Fitting a nanobody to a Paenibacillus transcriptional regulator

How does a protein grip a surface where charges and greasy side chains lie side by side? That was the problem posed by a largely helical site on a putative transcriptional regulator from Paenibacillus. Covering a leucine or an isoleucine is usually favorable, but covering its charged neighbors strips away their water, and they need something in return.

The target had this sequence: MSVRCKLGDIMKQRGLSNKEVVELTGVSRNTITSLAANATKRIDYDTLEGLCRGLGITPGDLIEYVPNDNPKTP

The binder, a nanobody, started from this one: ELQLVESGGGLVQAGGSLTVSCAASGFTISKVIMHWSRQAPGKERELVATIFPDGRTHYADTVKGRFTISRDNAKNTLYLQMNSLKPEDTAMYYCAREDGYDPTIMYWGQGTQVTVSG

Modelled complex:
């Protein structure tokens, strides 16, 4: 089962570059790149706050749980 | 019945000014993130400006200092004031709202054409 960060999706939908996200959030370019690519397993609360405040989103907007199940319904 | 209807586009000479409007219905514009985006022929759509519920604004580098996003909450209308227009600002200008629950979902208007002649 997979928990993923939607930062990359949000950036694509809004048309935001890494530079613009840094300007909006104060979060480092390297952290943005890692989160957008889902290349890290952790996000600290300071980073989460910076992203949420800067992008106008909640933690629940940023992080999603995507079950790797595909049950058939009757 | 979410609707976004852009208007106010037209032909303007380089160096001129123009205001485009987006009348919104079916939701309250002050409660969601609103954007202006534009698309020139043969190019990808690009973000122009954003206004957040708290009133904070963001602008693309290509328009900073020349364009101003604003809203009139009583009329539920979003505006883009465009000054010092250049031929490269020629594009279809779109109003967009974010879903509010899923930031990867966006609702778009039909657009209004702005043409800047040199």
């Amino acid at each position: 089962m997979s928990v993923r960060c939607k930062l990359g999706d949000i950036m694509k939908q809004r048309g935001l570059s890494n530079k613009e996200v840094v300007e909006l959030t104060g979060v480092s370019r390297n952290t943005i790149t890692s989160l957008a690519a889902n290349a890290t397993k952790r996000i600290d609360y300071d980073t989460l706050e910076g992203l949420c405040r800067g992008l106008g989103i909640t933690p629940g907007d940023l992080i999603e749980y995507v079950p790797n199940d595909n049950p058939k319904t009757p | 019945e979410l609707q976004l209807v852009e208007s106010g586009g037209g032909l303007v000479q380089a160096g001129g000014s123009l205001t485009v409007s987006c009348a919104a219905s079916g939701f309250t514009i002050s409660k969601v993130i609103m954007h202006w985006s534009r698309q020139a022929p043969g190019k990808e759509r690009e973000l122009v400006a954003t206004i957040f519920p708290d009133g904070r604004t963001h602008y693309a580098d290509t328009v900073k200092g020349r364009f101003t996003i604003s809203r009139d909450n009583a009329k539920n209308t979003l505006y883009l004031q465009m000054n010092s227009l250049k031929p490269e600002d020629t594009a279809m200008y779109y109003c967009a709202r974010e879903d509010g629950y899923d930031p990867t979902i966006m609702y778009w208007g039909q657009g209004t054409q702005v043409t800047v002649s040199g």

Every structure and outcome here was computed, with no binding experiment behind it. Residues are numbered sequentially along each chain, rather than by an antibody convention. Each swap was made in the binder, on the running best, and judged against that design.

The first variant changed P to N at position 103, in CDR3, where the proline rested against I10 and D61 of the target. With this swap, the predicted affinity fell, and the starting design stayed. The variant could not be placed reliably on the target, so its contacts were unknown. Perhaps a small amide was a poor substitute for a ring beside the target's I10.

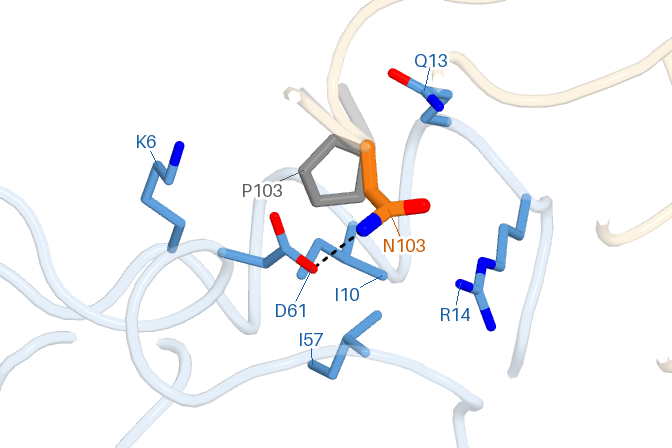
The P to N swap at position 103, with the old side chain in gray, the new one in orange, and target residues including I10, I57 and D61 in blue. In every panel, a dashed line is a polar contact in that particular model; some don't hold up in repeat predictions, and the text doesn't count them.

Next came Y to R at position 101, also in CDR3, where the tyrosine only grazed the target's D61. In this variant, predicted recognition of the target was greatly improved, and R101 was carried forward. Yet the arginine made the same glancing contact, so the contacts did not explain the gain. Longer-range attraction to the acidic target residue was one possibility.

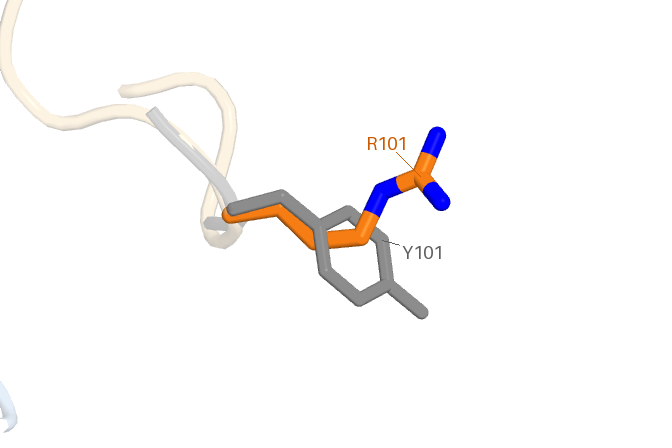
The Y to R swap at position 101, with no target residue near enough to draw.

Along the same loop, T to S at position 104 altered a threonine that leaned on the target's D9. In the model, this rendered the binder much less sticky toward the target, and threonine was kept. No dependable arrangement of the complex emerged. Serine retains the hydroxyl but lacks the methyl group, which may have supplied packing or steadied the loop.

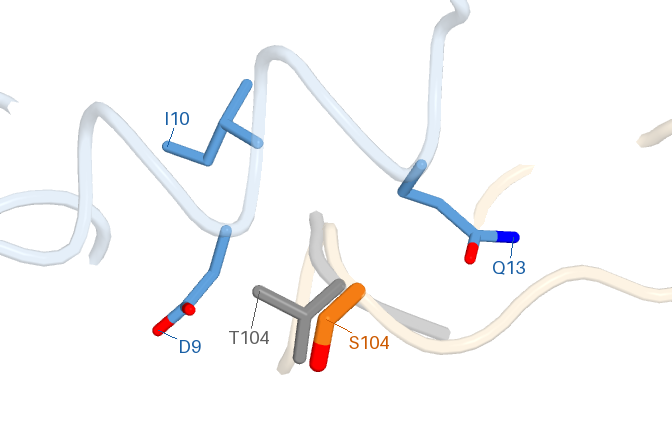
The T to S swap at position 104, with target residues D9, I10 and Q13.

The swap of G to P at position 100 replaced a CDR3 glycine that had no lasting contact with the target. The prediction was for a better binder, and P100 joined R101 in the running best. The proline made no lasting contact either. Its ring restricts the backbone, so it may have held the loop in a shape suited to the site.

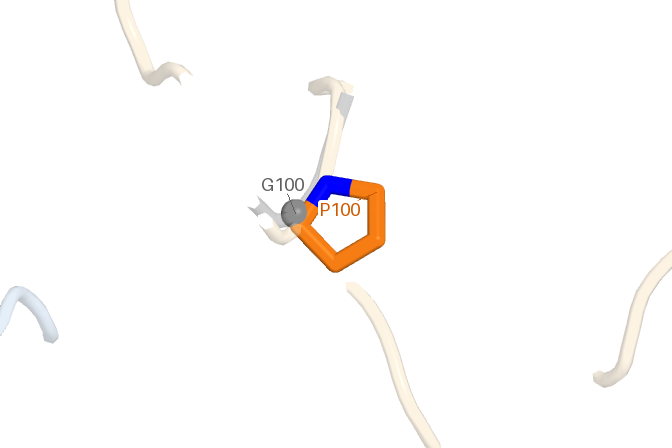
The G to P swap at position 100, with no target residue within drawing range.

Then came I to Y at position 105, where the CDR3 isoleucine just brushed the target's Q13. In the model, this appeared to leave the binder far worse at binding, and it was dropped. The tyrosine still brushed Q13, but the binder's E98 lost its packing against the target's R14. The larger ring may have disturbed the rest of the loop.

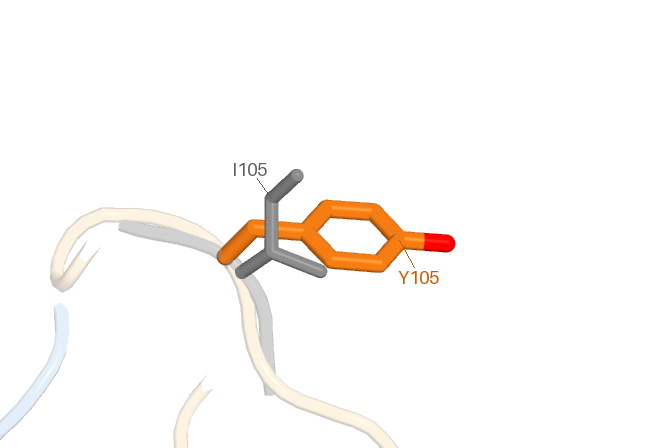
The I to Y swap at position 105, with no target residue close enough to show.

Over in CDR1, I to L at position 33 changed a residue that sat against G56, in a loop of the target. This was predicted to make a much looser binder, so isoleucine stayed. The variant had no trustworthy placement. These side chains are isomers, which suggested that shape mattered here: glycine has no side chain, so its partner must fit against the backbone itself.

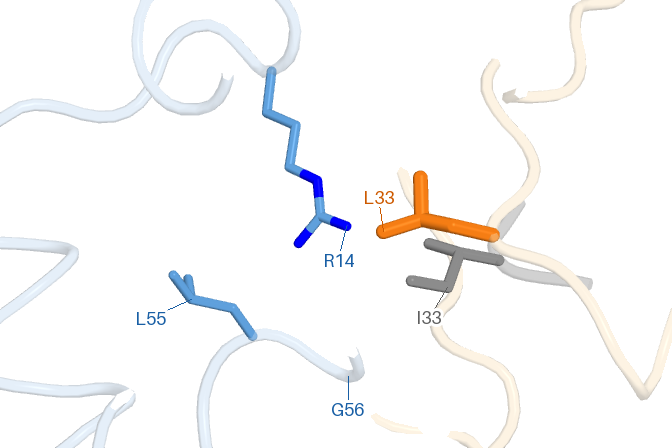
The I to L swap at position 33, with target residues R14, L55 and G56.

In CDR2, the next swap was H to Y at position 58. In the running best, this histidine lay against the target's E20 and L24 and hydrogen bonded to E20. With tyrosine, the computed affinity fell, and histidine was retained. The new ring kept both packing partners but bonded to the target's E23 instead. Its hydroxyl reached farther, and the new bond apparently did not make up for the old one.

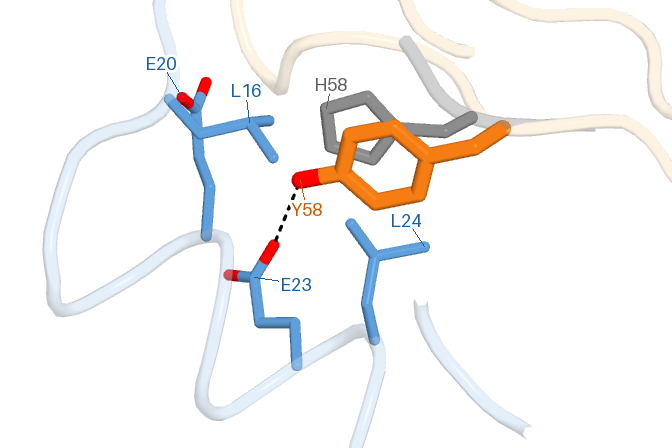
The H to Y swap at position 58, with target residues L16, E20, E23 and L24.

Another variant took H to W at position 58, starting from those same contacts with E20 and L24. Modelled recognition was far poorer than in the running best, and the swap was set aside. Tryptophan extended the packing to the target's L16 but made no hydrogen bond. Both larger rings had thus given up the bond to E20, which seemed to be worth more than added surface.

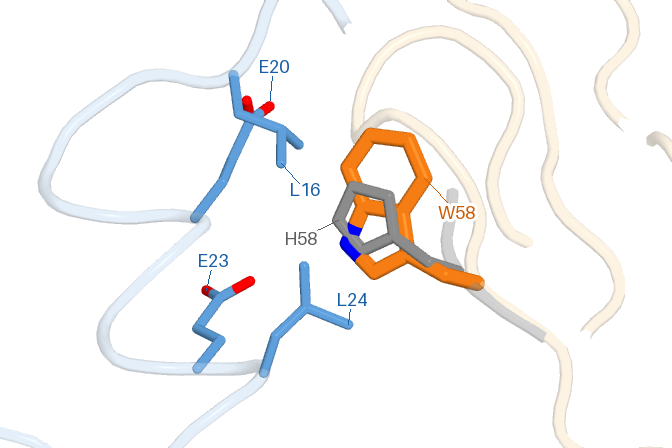
The H to W swap at position 58, with target residues L16, E20, E23 and L24.

Back in CDR3 came P to H at position 103, where the proline by now touched the target's I10, I57 and D61. This rendered the binder stickier in the prediction, and H103 was carried forward with P100 and R101. Histidine preserved all that packing and added a hydrogen bond to the target's D61. Given the earlier result with asparagine, polarity alone was an unlikely explanation. The advantage probably lay in a ring that could both pack and bond, although the surrounding loop had also changed since then.

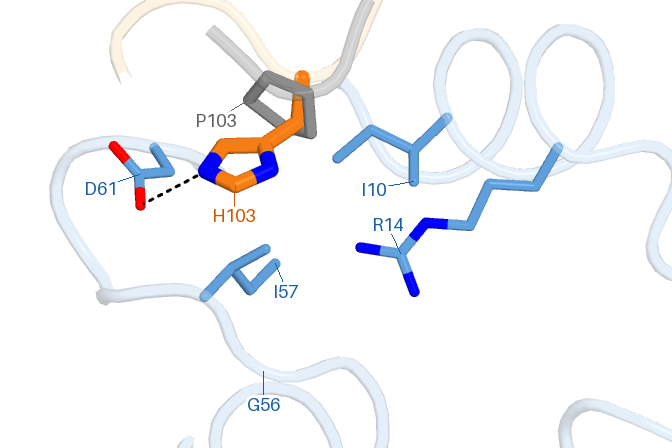
The P to H swap at position 103, with target residues including I10, I57 and D61.

The swap of F to Q at position 52 replaced a CDR2 ring lying on the target's L55 and G56. The computed verdict was a much worse binder, and phenylalanine stayed. Glutamine gave up that packing and hydrogen bonded to the backbone of the target's G54. Meanwhile, the binder's R56 lost its bond and packing to G54, and the binder's E98 lost its packing on the target's R14. The amide seemed to have taken a neighbor's partner while abandoning a hydrophobic patch.

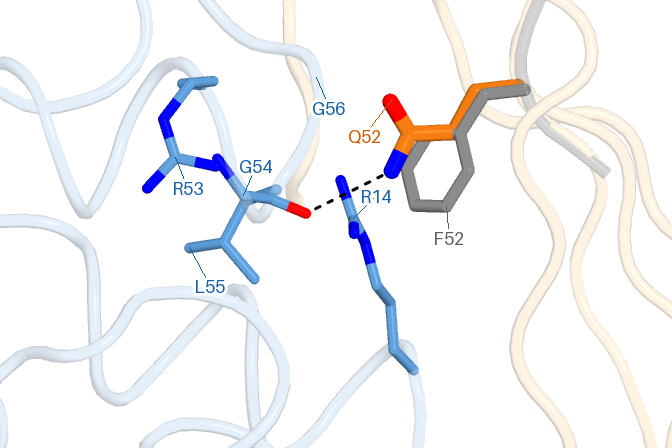
The F to Q swap at position 52, with target residues including G54, L55 and G56.

Next was H to Q at position 35, where the CDR1 histidine pressed against the target's R14. In the model, this left the binder far worse at binding, and it was not kept. Glutamine still touched R14 and even bonded to its backbone, but the binder's H58 lost its hydrogen bond to the target's E20. That loss, or the loss of a flat ring beside the arginine, may have outweighed the new bond.

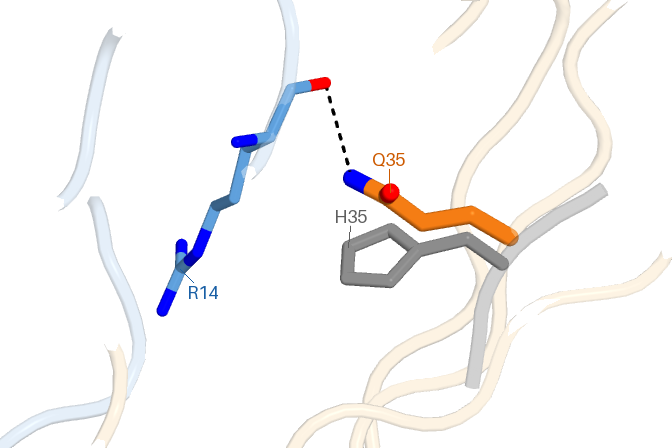
The H to Q swap at position 35, with target residue R14.

The swap of E to A at position 98 involved the same target arginine, since this CDR3 glutamate lay against R14 and formed a salt bridge with it. The variant was expected to be a much looser binder, so glutamate remained. Alanine scarcely reached R14, and the whole binder shifted. Its T50, F52 and H58 picked up contacts with the target's L24, G54 and E23, respectively, while its H35, L47 and F52 lost theirs with R14, L16 and L55. The salt bridge had probably helped fix the binder's orientation.

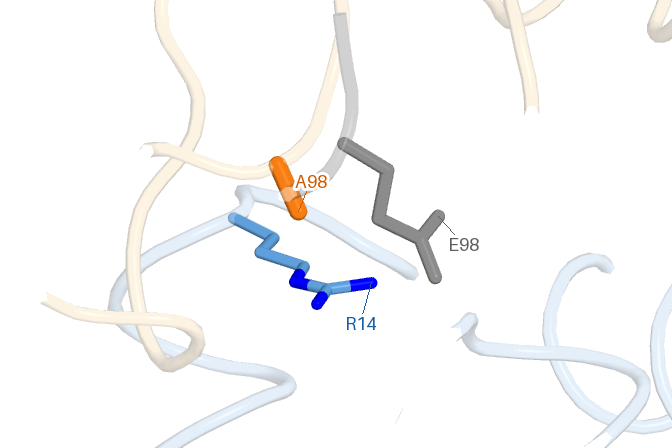
The E to A swap at position 98, with target residue R14 and the old binder laid onto the new pose.

In CDR2, R to W at position 56 replaced an arginine that rested on the target's G54 and hydrogen bonded to the backbone of R53 and G54. With this swap, the predicted affinity fell sharply, and arginine was kept. No convincing complex was found. A rigid indole presumably could not reach those backbone oxygens as a flexible arginine with several donors could.

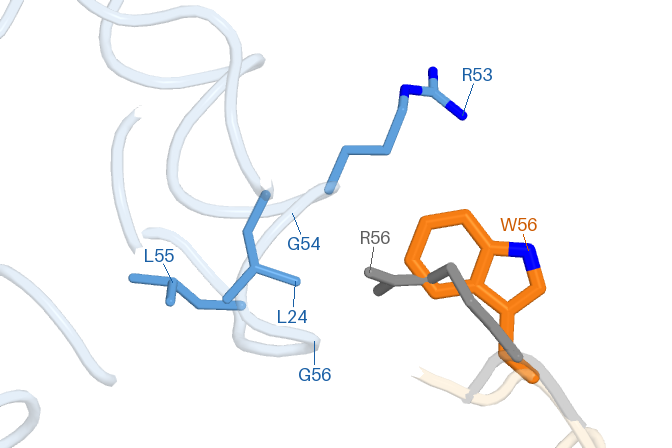
The R to W swap at position 56, with target residues including R53, G54 and L55.

Then came D to S at position 102, where the CDR3 aspartate formed a salt bridge with the target's K6. Predicted recognition was poorer than in the running best, which stood. A backbone hydrogen bond to K6 replaced the bridge, and the binder's L47 and T104 gained contacts with the target's R14 and I10, respectively. These apparently did not repay the loss of the charge pair.

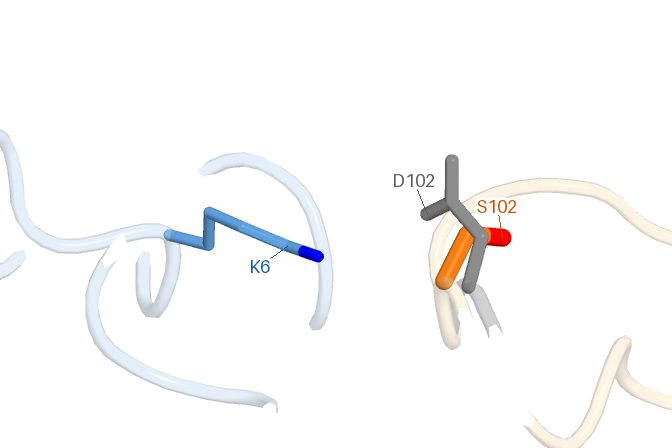
The D to S swap at position 102, with target residue K6.

The swap of I to Q at position 33 returned to the isoleucine beside the target's G56. It rendered the modelled binder much less sticky and was discarded. The placement was too uncertain to read contacts from, but a flexible, polar chain was plausibly a poor replacement for a compact hydrophobic one.

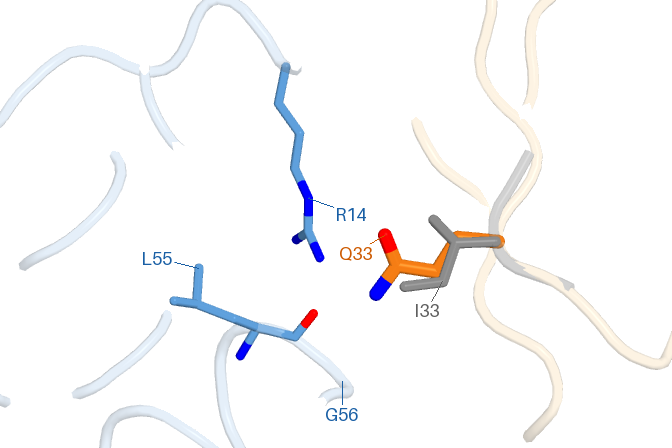
The I to Q swap at position 33, laid onto the earlier design's pose, with target residues R14, L55 and G56.

With I to T at position 33, another residue took over that spot against the target's G56. The prediction was for a much worse binder, and isoleucine again stayed. Here too, no reliable structure emerged. Threonine branches as isoleucine does but is smaller and polar. Together with leucine and glutamine, it suggested that this position needed isoleucine's size, shape and greasiness at once.

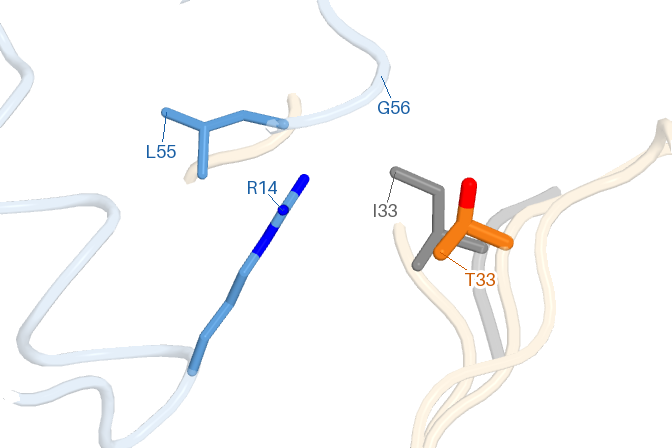
The I to T swap at position 33, with target residues R14, L55 and G56.

In CDR3, M to S at position 106 changed a methionine lying along the target's Q13 and R14. In the model, this appeared to leave the binder far worse at binding, and methionine was retained. The variant's position on the target was unresolved. Serine was probably too short to cover the carbon stretches of those long side chains.

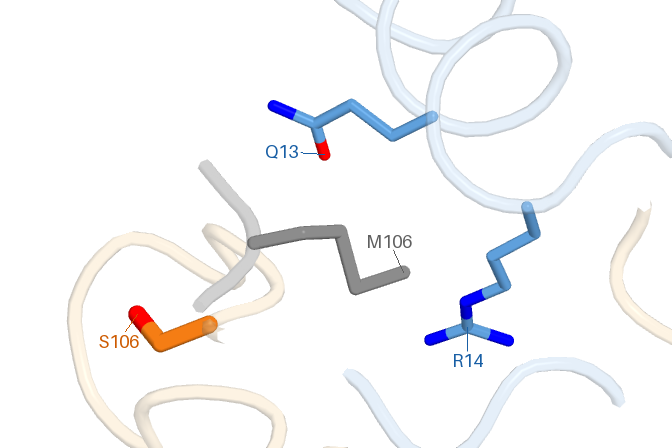
The M to S swap at position 106, with target residues Q13 and R14.

The best design overall therefore carried G to P at position 100, Y to R at position 101 and P to H at position 103, all in CDR3. It was predicted to bind far better than the starting design, and its interface was modelled with confidence.

Its sequence was: ELQLVESGGGLVQAGGSLTVSCAASGFTISKVIMHWSRQAPGKERELVATIFPDGRTHYADTVKGRFTISRDNAKNTLYLQMNSLKPEDTAMYYCAREDPRDHTIMYWGQGTQVTVSG

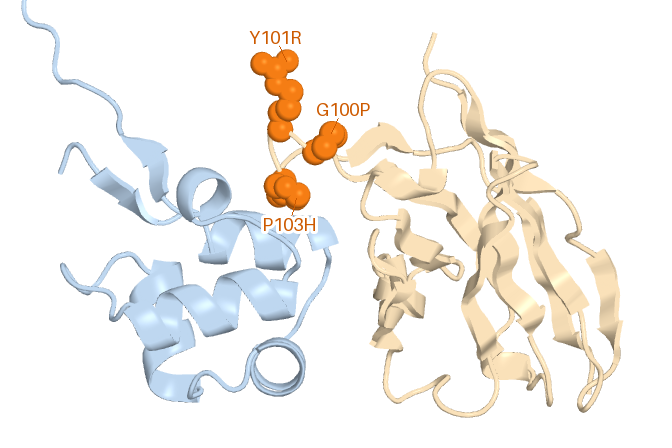
The whole final complex, with the target in pale blue, the binder in pale orange, and the side chains that differ from the start as orange spheres.

So what did this target want from a binder? The predictions favored surrounding the target's R14 with an acid at binder position 98, a histidine at 35 and a long hydrophobic chain at 106. Against the target's stretch from R53 to G56, they favored isoleucine at 33, an aromatic ring at 52 and an arginine at 56 to bond with the backbone. Elsewhere they preferred histidine at 58 for the target's E20, an acid at 102 for its K6, threonine at 104 for its D9, and a ring at 103 able to cover its I10 and I57 while bonding to its D61. Proline at 100 and arginine at 101 were favored despite little or no direct contact.

The predictions argued against larger rings at binder positions 56, 58 and 105, against removing the salt bridges at 98 and 102, and against trading fitted hydrophobic side chains for small or flexible polar ones. A new hydrogen bond came with better predicted binding only where the existing contacts survived alongside it.